The surface that the binder covers on the RHS repeat protein of Coprococcus catus consists mainly of β-strands and loops, rich in aromatic and aliphatic side chains. The binder is a three-helix miniprotein of 77 residues. All structures and binding effects described here are computed, not measured.

Target sequence: MSQDRDRLTKITHNGFDYTFAYDGFGNRKSVSIAGKAAVSHDYKAKNGNLLKSTYANGWEVAYTCDNLDRVTEVKASKDGTSYTIGRYIYDKLGRVARFVDGQVSGKSIRNMGIWKWFR

Starting binder: RFYFDLENLKSPEDFIEAHIQFFHRALEVLQEAKRKGASKEKIQAIEAAIDLIMLSLDEKNKDLAKALLKTAQSVLN

The two are predicted to dock like this:
Amino acid sequence: MSQDRDRLTKITHNGFDYTFAYDGFGNRKSVSIAGKAAVSHDYKAKNGNLLKSTYANGWEVAYTCDNLDRVTEVKASKDGTSYTIGRYIYDKLGRVARFVDGQVSGKSIRNMGIWKWFR
Amino acid sequence: RFYFDLENLKSPEDFIEAHIQFFHRALEVLQEAKRKGASKEKIQAIEAAIDLIMLSLDEKNKDLAKALLKTAQSVLN
């Protein structure tokens, strides 16, 4: 069931098909992998900000945005355990100037040891 | 460029760390693309990469998990 024109509806990579469905507002509603529904997204009706993604593996991701619709905090949860993945601080040009590692409940996430990023 | 050595993921903790770092990179790429006025198709592809990263977290089929992460990495670069 195609969502139609001007939208990414399918990616095929490494032998797996990833298909995307959109709601009536054009927001990415769901993703299927190999024909099986895998994720759904909930958006704030007022402004279309992504509020939450729910994954078939039991994970949920919740987003906090600023007044410019930029993500400032992301939390993931599963089985009642919540992890703050991180917070994002933006410079005057709207670029991510810094992310601050989140506090995983009861666990410390090692910071950026494998890669470096620049603005 | 962002490159993560997926072949050196040896423990569940390494997988969690990799996913967190992939997720942070994906959000950075997304916000930069939005700031630069990238096409709707490009924005949606980056958002799809985020979904693939999250779906690989507890994926028992390691070939599928690596494919999900490799696809996400390709989109983000």
């Amino acid at each position: 069931m195609s969502q139609d024109r001007d939208r990414l509806t399918k990616i095929t990579h490494n032998g797996f098909d990833y298909t995307f469905a959109y709601d009536g507002f054009g927001n990415r509603k769901s993703v299927s992998i190999a024909g099986k529904a895998a994720v759904s997204h909930d958006y704030k009706a007022k402004n279309g900000n992504l509020l939450k993604s729910t994954y078939a593996n039991g994970w949920e991701v919740a987003y906090t945005c600023d007044n410019l619709d930029r993500v400032t905090e992301v939390k993931a949860s599963k089985d009642g355990t919540s992890y703050t993945i991180g917070r994002y601080i933006y410079d005057k040009l709207g670029r991510v100037a810094r992310f601050v590692d989140g506090q995983v409940s009861g666990k410390s996430i090692r910071n950026m040891g494998i890669w470096k990023w620049f603005r | 460029r962002f490159y993560f050595d997926l072949e050196n993921l040896k423990s569940p903790e390494d997988f969690i760390e990799a996913h967190i770092q992939f997720f942070h990179r994906a959000l950075e790429v997304l916000q930069e693309a939005k700031r630069k006025g990238a096409s709707k198709e490009k924005i949606q592809a980056i958002e799809a990469a985020i979904d693939l990263i999250m779906l690989s977290l507890d994926e028992k089929n390691k070939d599928l998990a690596k494919a999900l992460l490799k696809t996400a990495q390709s989109v983000l670069n």

Initially, binder helix 1 lies against target Ile85, Tyr88 and Phe99, helix 2 crosses target Tyr55, and helix 3 reaches target His13 and Phe16. Each mutant of the binder is compared with the current lead, the best design up to that point, and its substitutions are retained only if it improves on that lead. Residues belong to the binder unless introduced as the target's.

Consider p.Phe2Ile/p.Thr71Leu. Relative to the starting design, predicted affinity is essentially unchanged. Loop position 2 makes no steady contact with either side chain, and Leu71 in helix 3 rests against target His13 as threonine does.

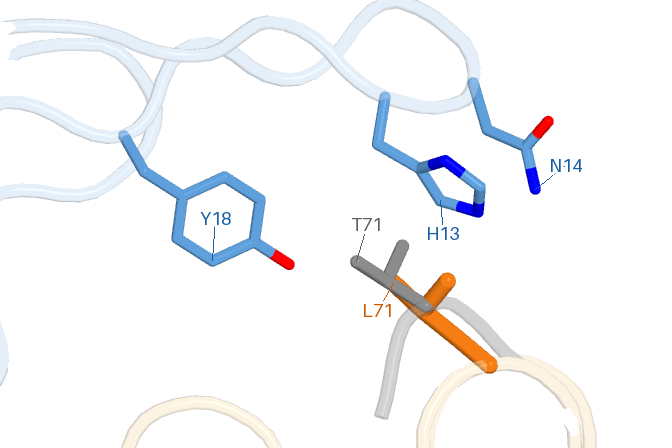
The p.Thr71Leu site, with the old side chain gray, the new one orange, and target His13, Asn14 and Tyr18 blue. Throughout, dashed lines are the polar contacts of just the one model drawn; the text goes by what most predictions agree on, which may be fewer bonds.

Introducing p.Phe23Ile/p.Leu55Gln/p.Asp58Leu/p.Lys70Glu is predicted to lower binding sharply. No reliable pose emerges, so only the old contacts offer clues. Phe23 in helix 1 and Leu55 in helix 2 supply nonpolar packing, while loop residue Asp58 forms a hydrogen bond to target Trp59 and a salt bridge to target Lys78, both impossible for a leucine side chain.

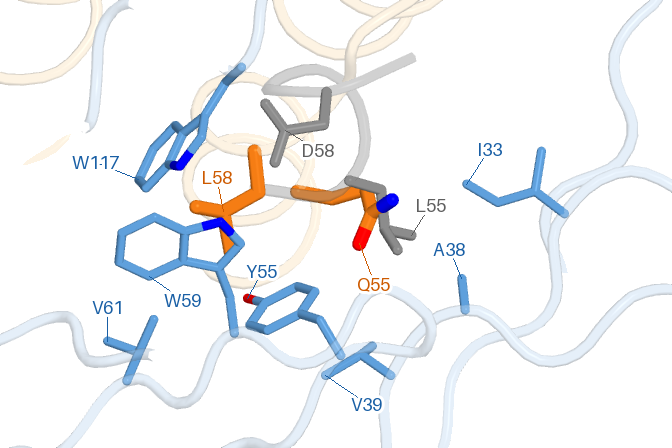
Substitutions p.Leu55Gln/p.Asp58Leu beside target Ile33, Tyr55 and Trp59.

Were the binder to take on p.Ile20Tyr/p.Phe22Met/p.Glu28His/p.Val75Phe, the expected result would be improved binding. In helix 1, Tyr20 gives up target Ile85 but gains a hydrogen bond to target Asp101, and His28 newly meets target Phe99. In helix 3, Phe75 reaches target Leu8, Ile11 and Phe20, where valine makes no steady contact. Met22 stays off the interface. Broader coverage plausibly explains the gain, and this mutant becomes the current lead.

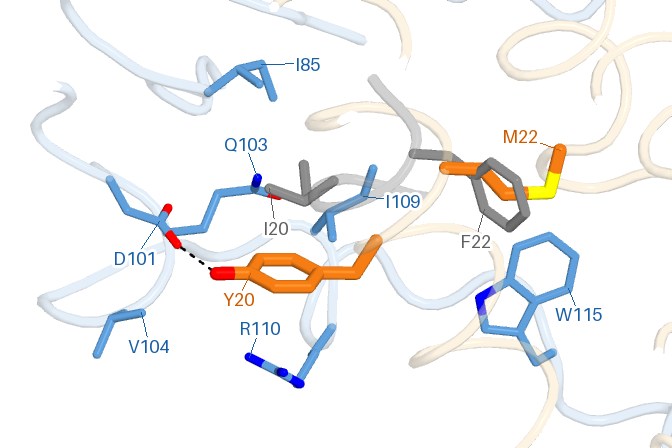
Substitutions p.Ile20Tyr/p.Phe22Met, shown with target Asp101, Ile109 and Arg110.

The mutant p.Leu27Phe/p.Gln31Asn/p.Leu55Arg/p.Lys62Met is classified computationally as strongly affinity-reducing. It cannot be placed on the target with confidence. Arg55 would bring charge to a largely nonpolar patch of target Ala38, Val39 and Tyr55, Phe27 may crowd target Val74, and the shorter Asn31 may miss glutamine's hydrogen bond to target Tyr90.

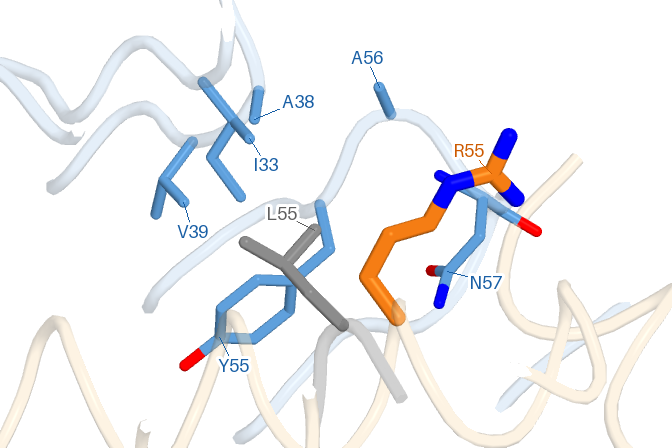
Substitution p.Leu55Arg, laid onto the earlier pose, with target Ala38, Val39 and Tyr55.

Against the current lead, p.Glu17Lys/p.Tyr20Met/p.Leu27Val/p.Leu57Ala is predicted to make a far poorer binder. Helix 1 loses the Glu17 salt bridge to target Arg110 and the Tyr20 hydrogen bond to target Asp101. Shortening loop residue Leu57 releases target Ile114 and Trp115. The pose shifts, and contacts with target Phe118 are also lost, suggesting that this end of the interface loosens.

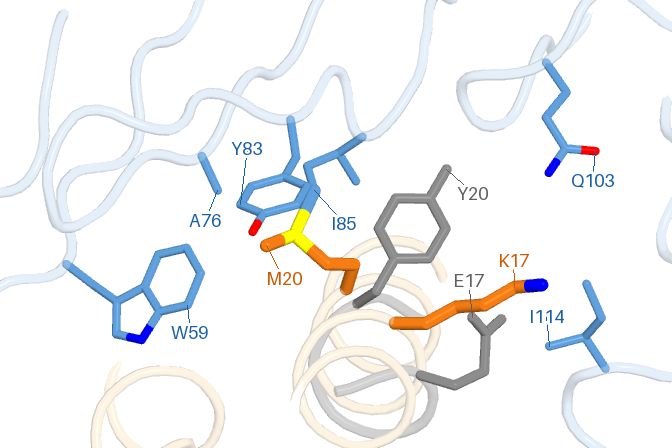
Substitutions p.Glu17Lys/p.Tyr20Met, with the old binder laid onto the new pose, and target Trp59, Tyr83 and Ile85.

Carrying p.Phe23Gln/p.Asp58Ile, the design is expected to bind much more weakly. It adopts a different pose, without the Phe23 ring against target Ile85 and Ile109 or the Asp58 links to target Trp59 and Lys78. Making a nonpolar contact polar, and a charged contact nonpolar, could each be responsible.

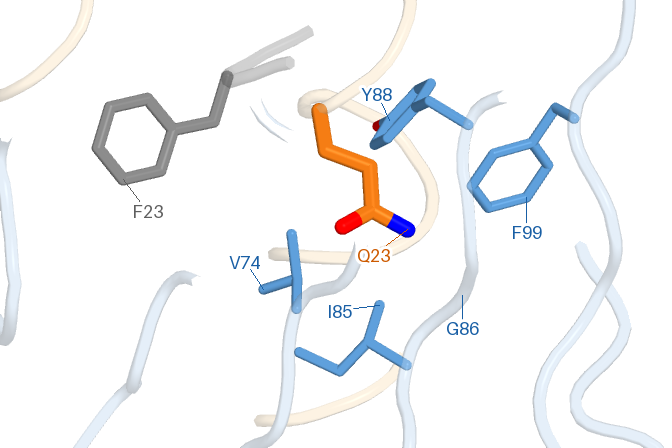
Substitution p.Phe23Gln, with the old binder laid onto the new pose, near target Ile85 and Tyr88.

Consider p.Ser11His/p.Ile16Glu/p.Phe23Tyr/p.Leu27Ile. Modelled affinity falls relative to the current lead. Although Tyr23 gains a hydrogen bond to target Tyr63, Glu16 sets a charge against target Trp115 in place of a hydrocarbon, and position 27 trades target Val74 for target Tyr88. The new bond apparently fails to offset disturbed helix 1 packing.

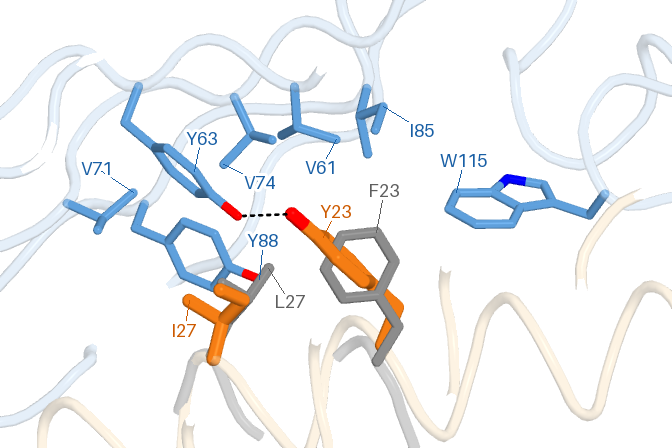
Substitutions p.Phe23Tyr/p.Leu27Ile among target Tyr63, Val74 and Tyr88.

Introducing p.His24Ile/p.Glu47Gln is predicted to raise binding. Ile24 in helix 1 keeps histidine's contact with target Phe99 and may suit that nonpolar ring better. In helix 2, Gln47 gives up glutamate's salt bridge to target Arg28 and lies against target His41 and Leu50. Neither substitution is tested alone, and both are carried forward.

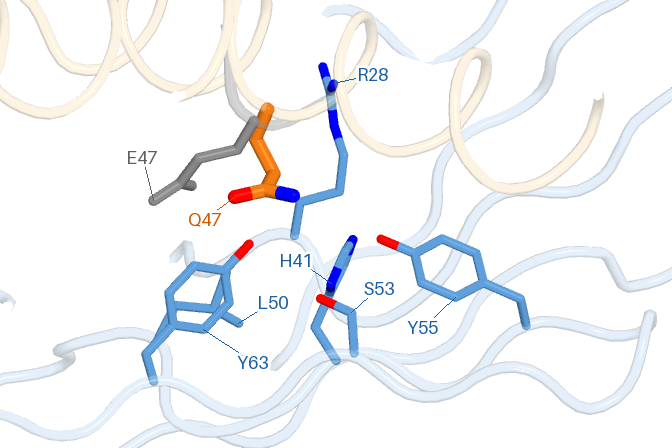
Substitution p.Glu47Gln with target Arg28, His41 and Leu50.

Were the binder to acquire p.Gln47Arg/p.Leu55Val, the computed result would be weaker binding. Arg47 loses target His41, while Val55 exchanges target Ala38 and Val39 for target Ile33. Valine's low helical propensity may add to the cost in helix 2.

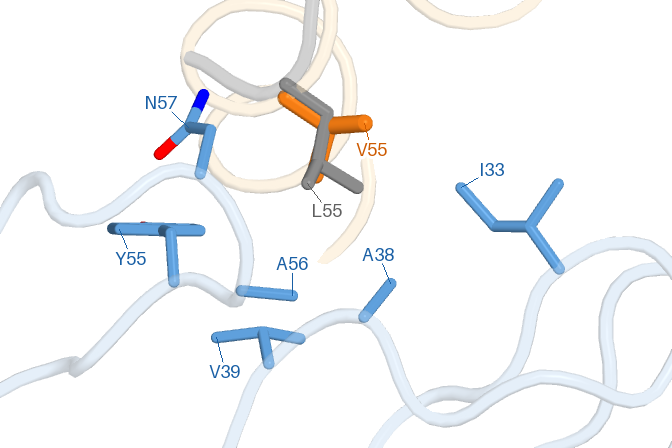
Substitution p.Leu55Val beside target Ile33, Ala38 and Tyr55.

The mutant p.Asn8Gly/p.Gln31Ile/p.Ala48Leu/p.Asn61Asp is classed by prediction as affinity-enhancing. In helix 2, Ala48 only grazes target Arg28, whereas leucine reaches target Tyr18 and Phe20. Ile31 in helix 1 retains target Val71 and Tyr88 and adds target Tyr90. Neither loop substitution makes steady contact, so packing against aromatic rings is the likelier cause. All four enter the current lead.

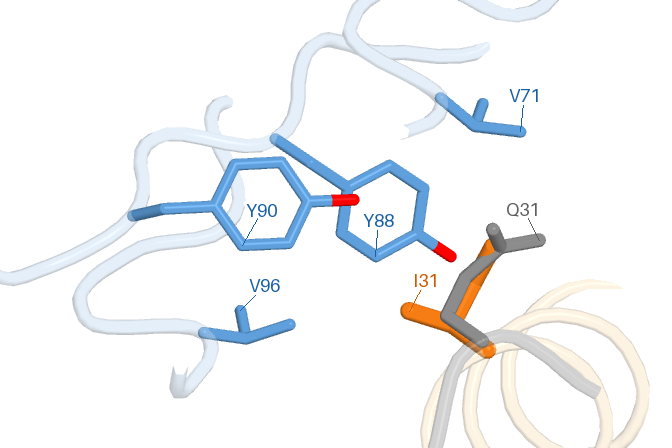
Substitution p.Gln31Ile among target Val71, Tyr88 and Tyr90.

Against the current lead, p.Ile16Tyr/p.Arg35Lys/p.Leu48Met/p.Leu55His is predicted to leave binding about the same. Tyr16 adds target Ile114 and Phe118, Met48 preserves leucine's aromatic partners, and His55 still meets target Ala38. Gains may be balanced by losses elsewhere, including the Tyr20 hydrogen bond.

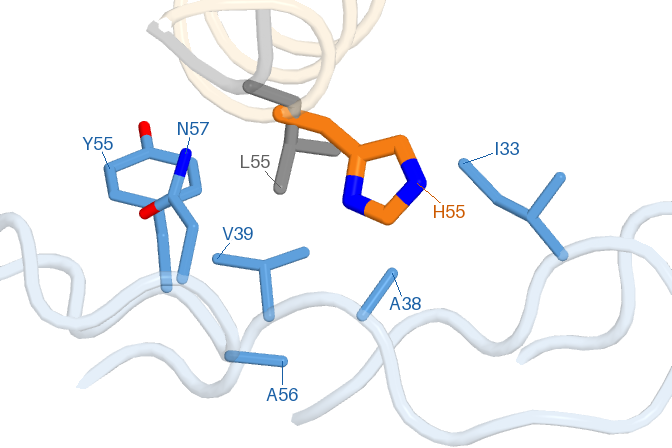
Substitution p.Leu55His near target Ile33, Ala38 and Tyr55.

Carrying p.Ile16Trp/p.Arg35Thr/p.Asp51Lys/p.Ala65Tyr, the binder is modelled as far weaker. Asp51 in helix 2 hydrogen-bonds to target His41 and Tyr55; lysine reverses the charge and keeps only the bond to histidine. The pose shifts, Trp16 loses target Trp115, and Thr35 scarcely reaches target Arg95, so the damage may be shared.

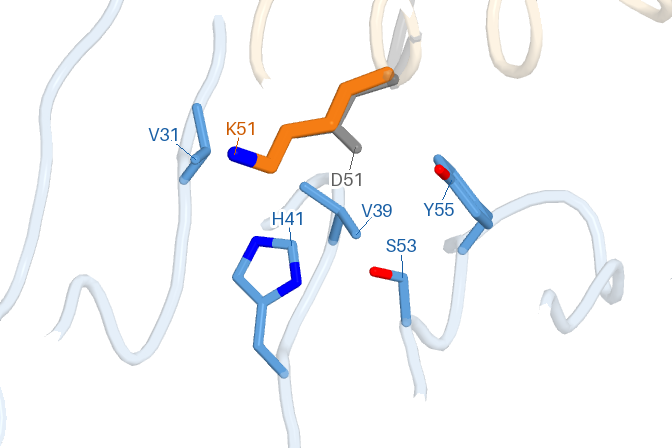
Substitution p.Asp51Lys with target Val39, His41 and Tyr55.

Consider p.Gln21Arg/p.Leu57Ile. Computed affinity is neither appreciably raised nor lowered. Position 21 in helix 1 remains out of contact. Ile57 loses a backbone hydrogen bond to target Asn57 but still covers target Trp59 and Trp115, suggesting that nonpolar bulk suffices in this loop.

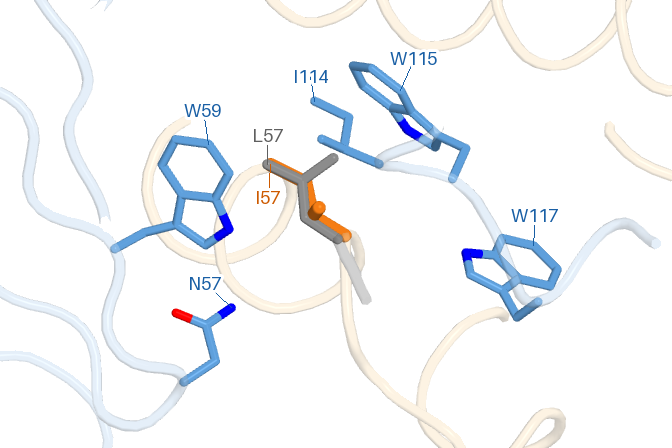
Substitution p.Leu57Ile beside target Trp59, Ile114 and Trp115.

Introducing p.Glu13Arg/p.Phe15Tyr/p.Gln44Phe/p.Leu52Ser is expected to leave binding much as it is. Tyr15 in helix 1 adds target Trp117, and Phe44 in helix 2 extends to target Tyr22 and Asn27. The small Ser52, however, nearly loses leucine's contact with target Tyr18, perhaps cancelling those gains.

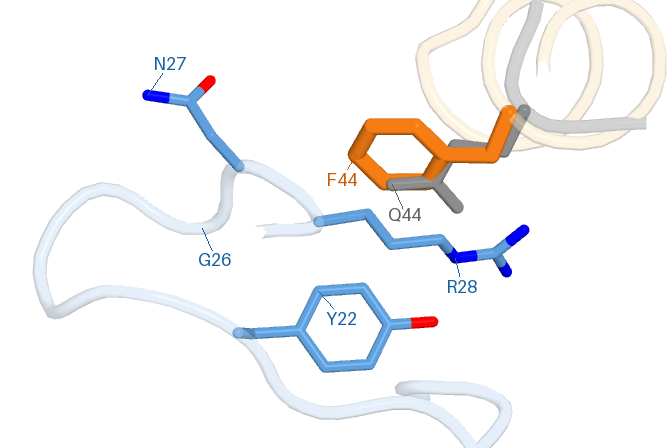
Substitution p.Gln44Phe with target Tyr22, Asn27 and Arg28.

Were the binder to take on p.Phe15Leu/p.Phe23Leu/p.Gln47Trp/p.Leu48Glu, a large loss of binding would be predicted. In a shifted pose, Leu15 releases target Phe118, and Leu23 releases target Val61 and Trp115. Glu48 gains a salt bridge to target Arg28 but loses target Tyr18. New charge pairing seems a poor replacement for the lost packing.

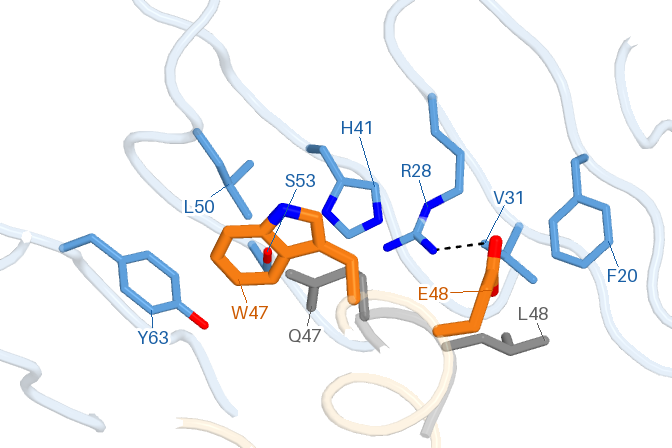
Substitutions p.Gln47Trp/p.Leu48Glu among target Phe20, Arg28 and Leu50.

The mutant p.His28Phe/p.Glu59Leu/p.Lys62Tyr/p.Thr71Leu is computed to be affinity-reducing. Phe28 finds extensive packing in a different pose but cannot reproduce histidine's hydrogen bond to target Tyr88. In helix 3, positions 62 and 71 lose target Phe118 and His13, respectively. Because Leu71 is tolerated earlier, the other substitutions are likelier causes.

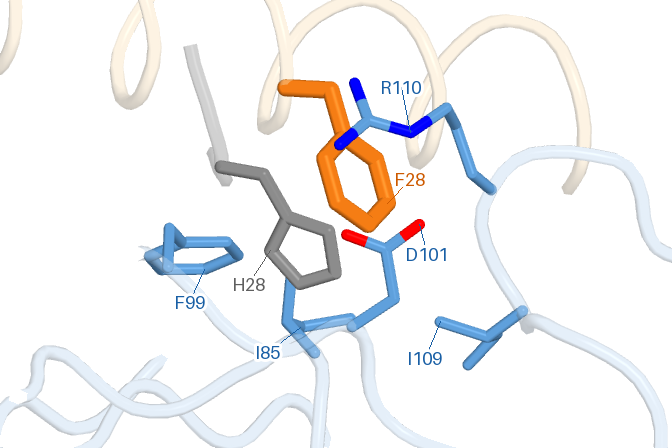
Substitution p.His28Phe, with the old binder laid onto the new pose, near target Ile85, Phe99 and Ile109.

Against the current lead, p.Tyr20Glu/p.His28Phe/p.Leu48Tyr/p.Met54Phe is predicted to give a much poorer binder. Tyr48 and Phe54 keep and extend the helix 2 contacts, which points to helix 1 as the problem. There Glu20 loses all steady contact, possibly repelled by target Asp101, and Phe28 again lacks the bond to target Tyr88.

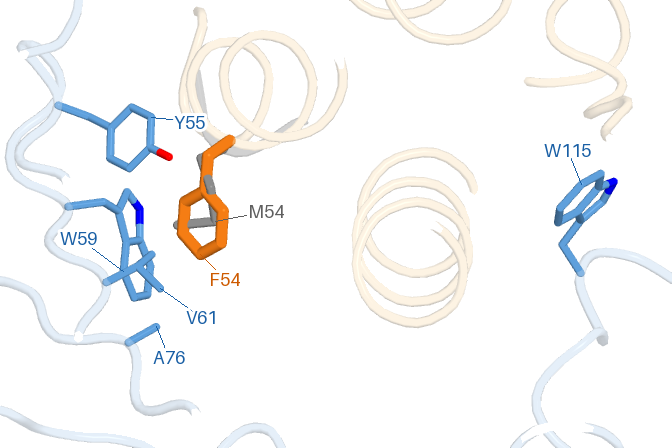
Substitution p.Met54Phe beside target Tyr55, Trp59 and Val61.

Carrying p.Glu17Ile/p.Lys62Arg, the design is expected to bind about as well as the current lead. Arg62 lies against target Phe118 as lysine does, consistent with their similarly long, basic side chains. Ile17 adds a helix 1 contact with target Ile109 without evident benefit.

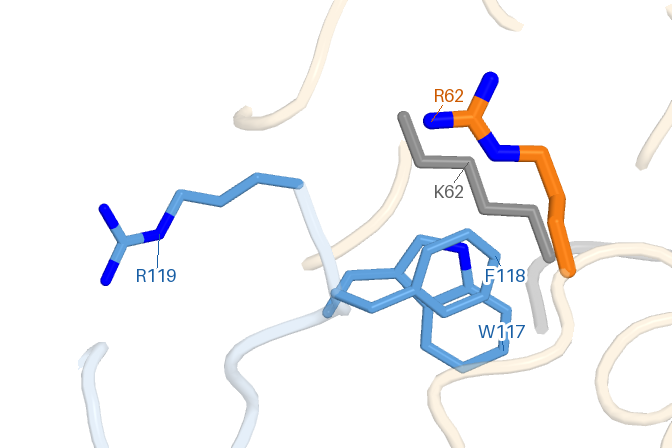
Substitution p.Lys62Arg with target Trp117, Phe118 and Arg119.

Consider p.Glu13Ala/p.Gln47His/p.Ile50Tyr/p.Leu55Phe. Predicted affinity drops steeply. His47 loses target His41, Phe55 loses target Tyr55, and Tyr50 only brushes the surface. Added bulk on helix 2 may drive the accompanying shift in pose, which separates Phe15 from target Phe118 and Ile16 from target Trp115, though the contacts single out no cause.

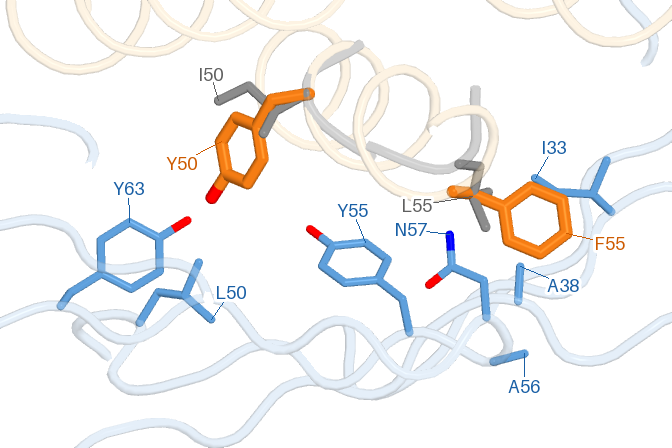
Substitutions p.Ile50Tyr/p.Leu55Phe among target Ile33, Tyr55 and Tyr63.

The best design overall is the lead established by p.Asn8Gly/p.Gln31Ile/p.Ala48Leu/p.Asn61Asp, which also inherits p.Ile20Tyr/p.Phe22Met/p.Glu28His/p.Val75Phe and p.His24Ile/p.Glu47Gln. It is predicted to bind far better than the starting design, with a confidently modelled interface.

Final binder: RFYFDLEGLKSPEDFIEAHYQMFIRALHVLIEAKRKGASKEKIQAIQLAIDLIMLSLDEKDKDLAKALLKTAQSFLN

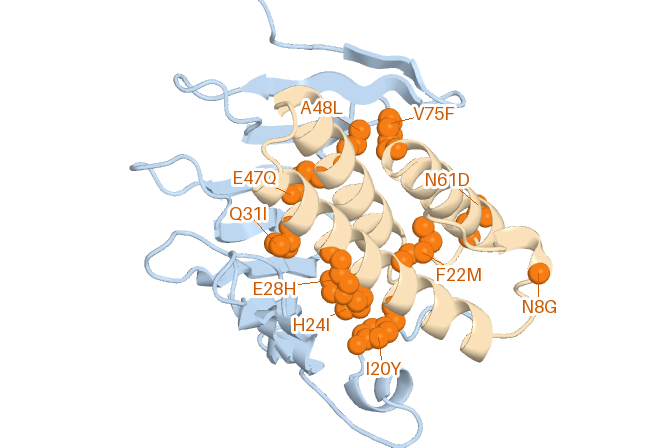
The final complex, with the target pale blue, the binder pale orange, and side chains that differ from the start as orange spheres.

For this target, the predictions favor broad nonpolar packing secured by a few polar links, although grouped substitutions leave each residue's contribution an inference. Helix 1 is best served by Phe23 against target Val61, Ile85 and Trp115, aliphatic residues at 24, 27 and 31, and hydrogen-bonding rings at 20 and 28, facing target Asp101 and Tyr88. Helix 2 favors neutral Gln47, leucine or methionine at 48 against target Tyr18 and Phe20, and Asp51 bonded to target His41 and Tyr55. The following loop suits leucine or isoleucine at 57 and aspartate at 58, while Phe75 extends helix 3 packing to target Ile11.

The predictions disfavor mutants that replace Phe23, Leu27 or either of those aspartates, or that put glutamate at 16, 20 or 48. Position 55 is safest as leucine, with histidine the only alternative seen in a mutant without a loss. A new hydrogen bond or salt bridge is best avoided when it comes at the expense of packing against the target's aromatic residues.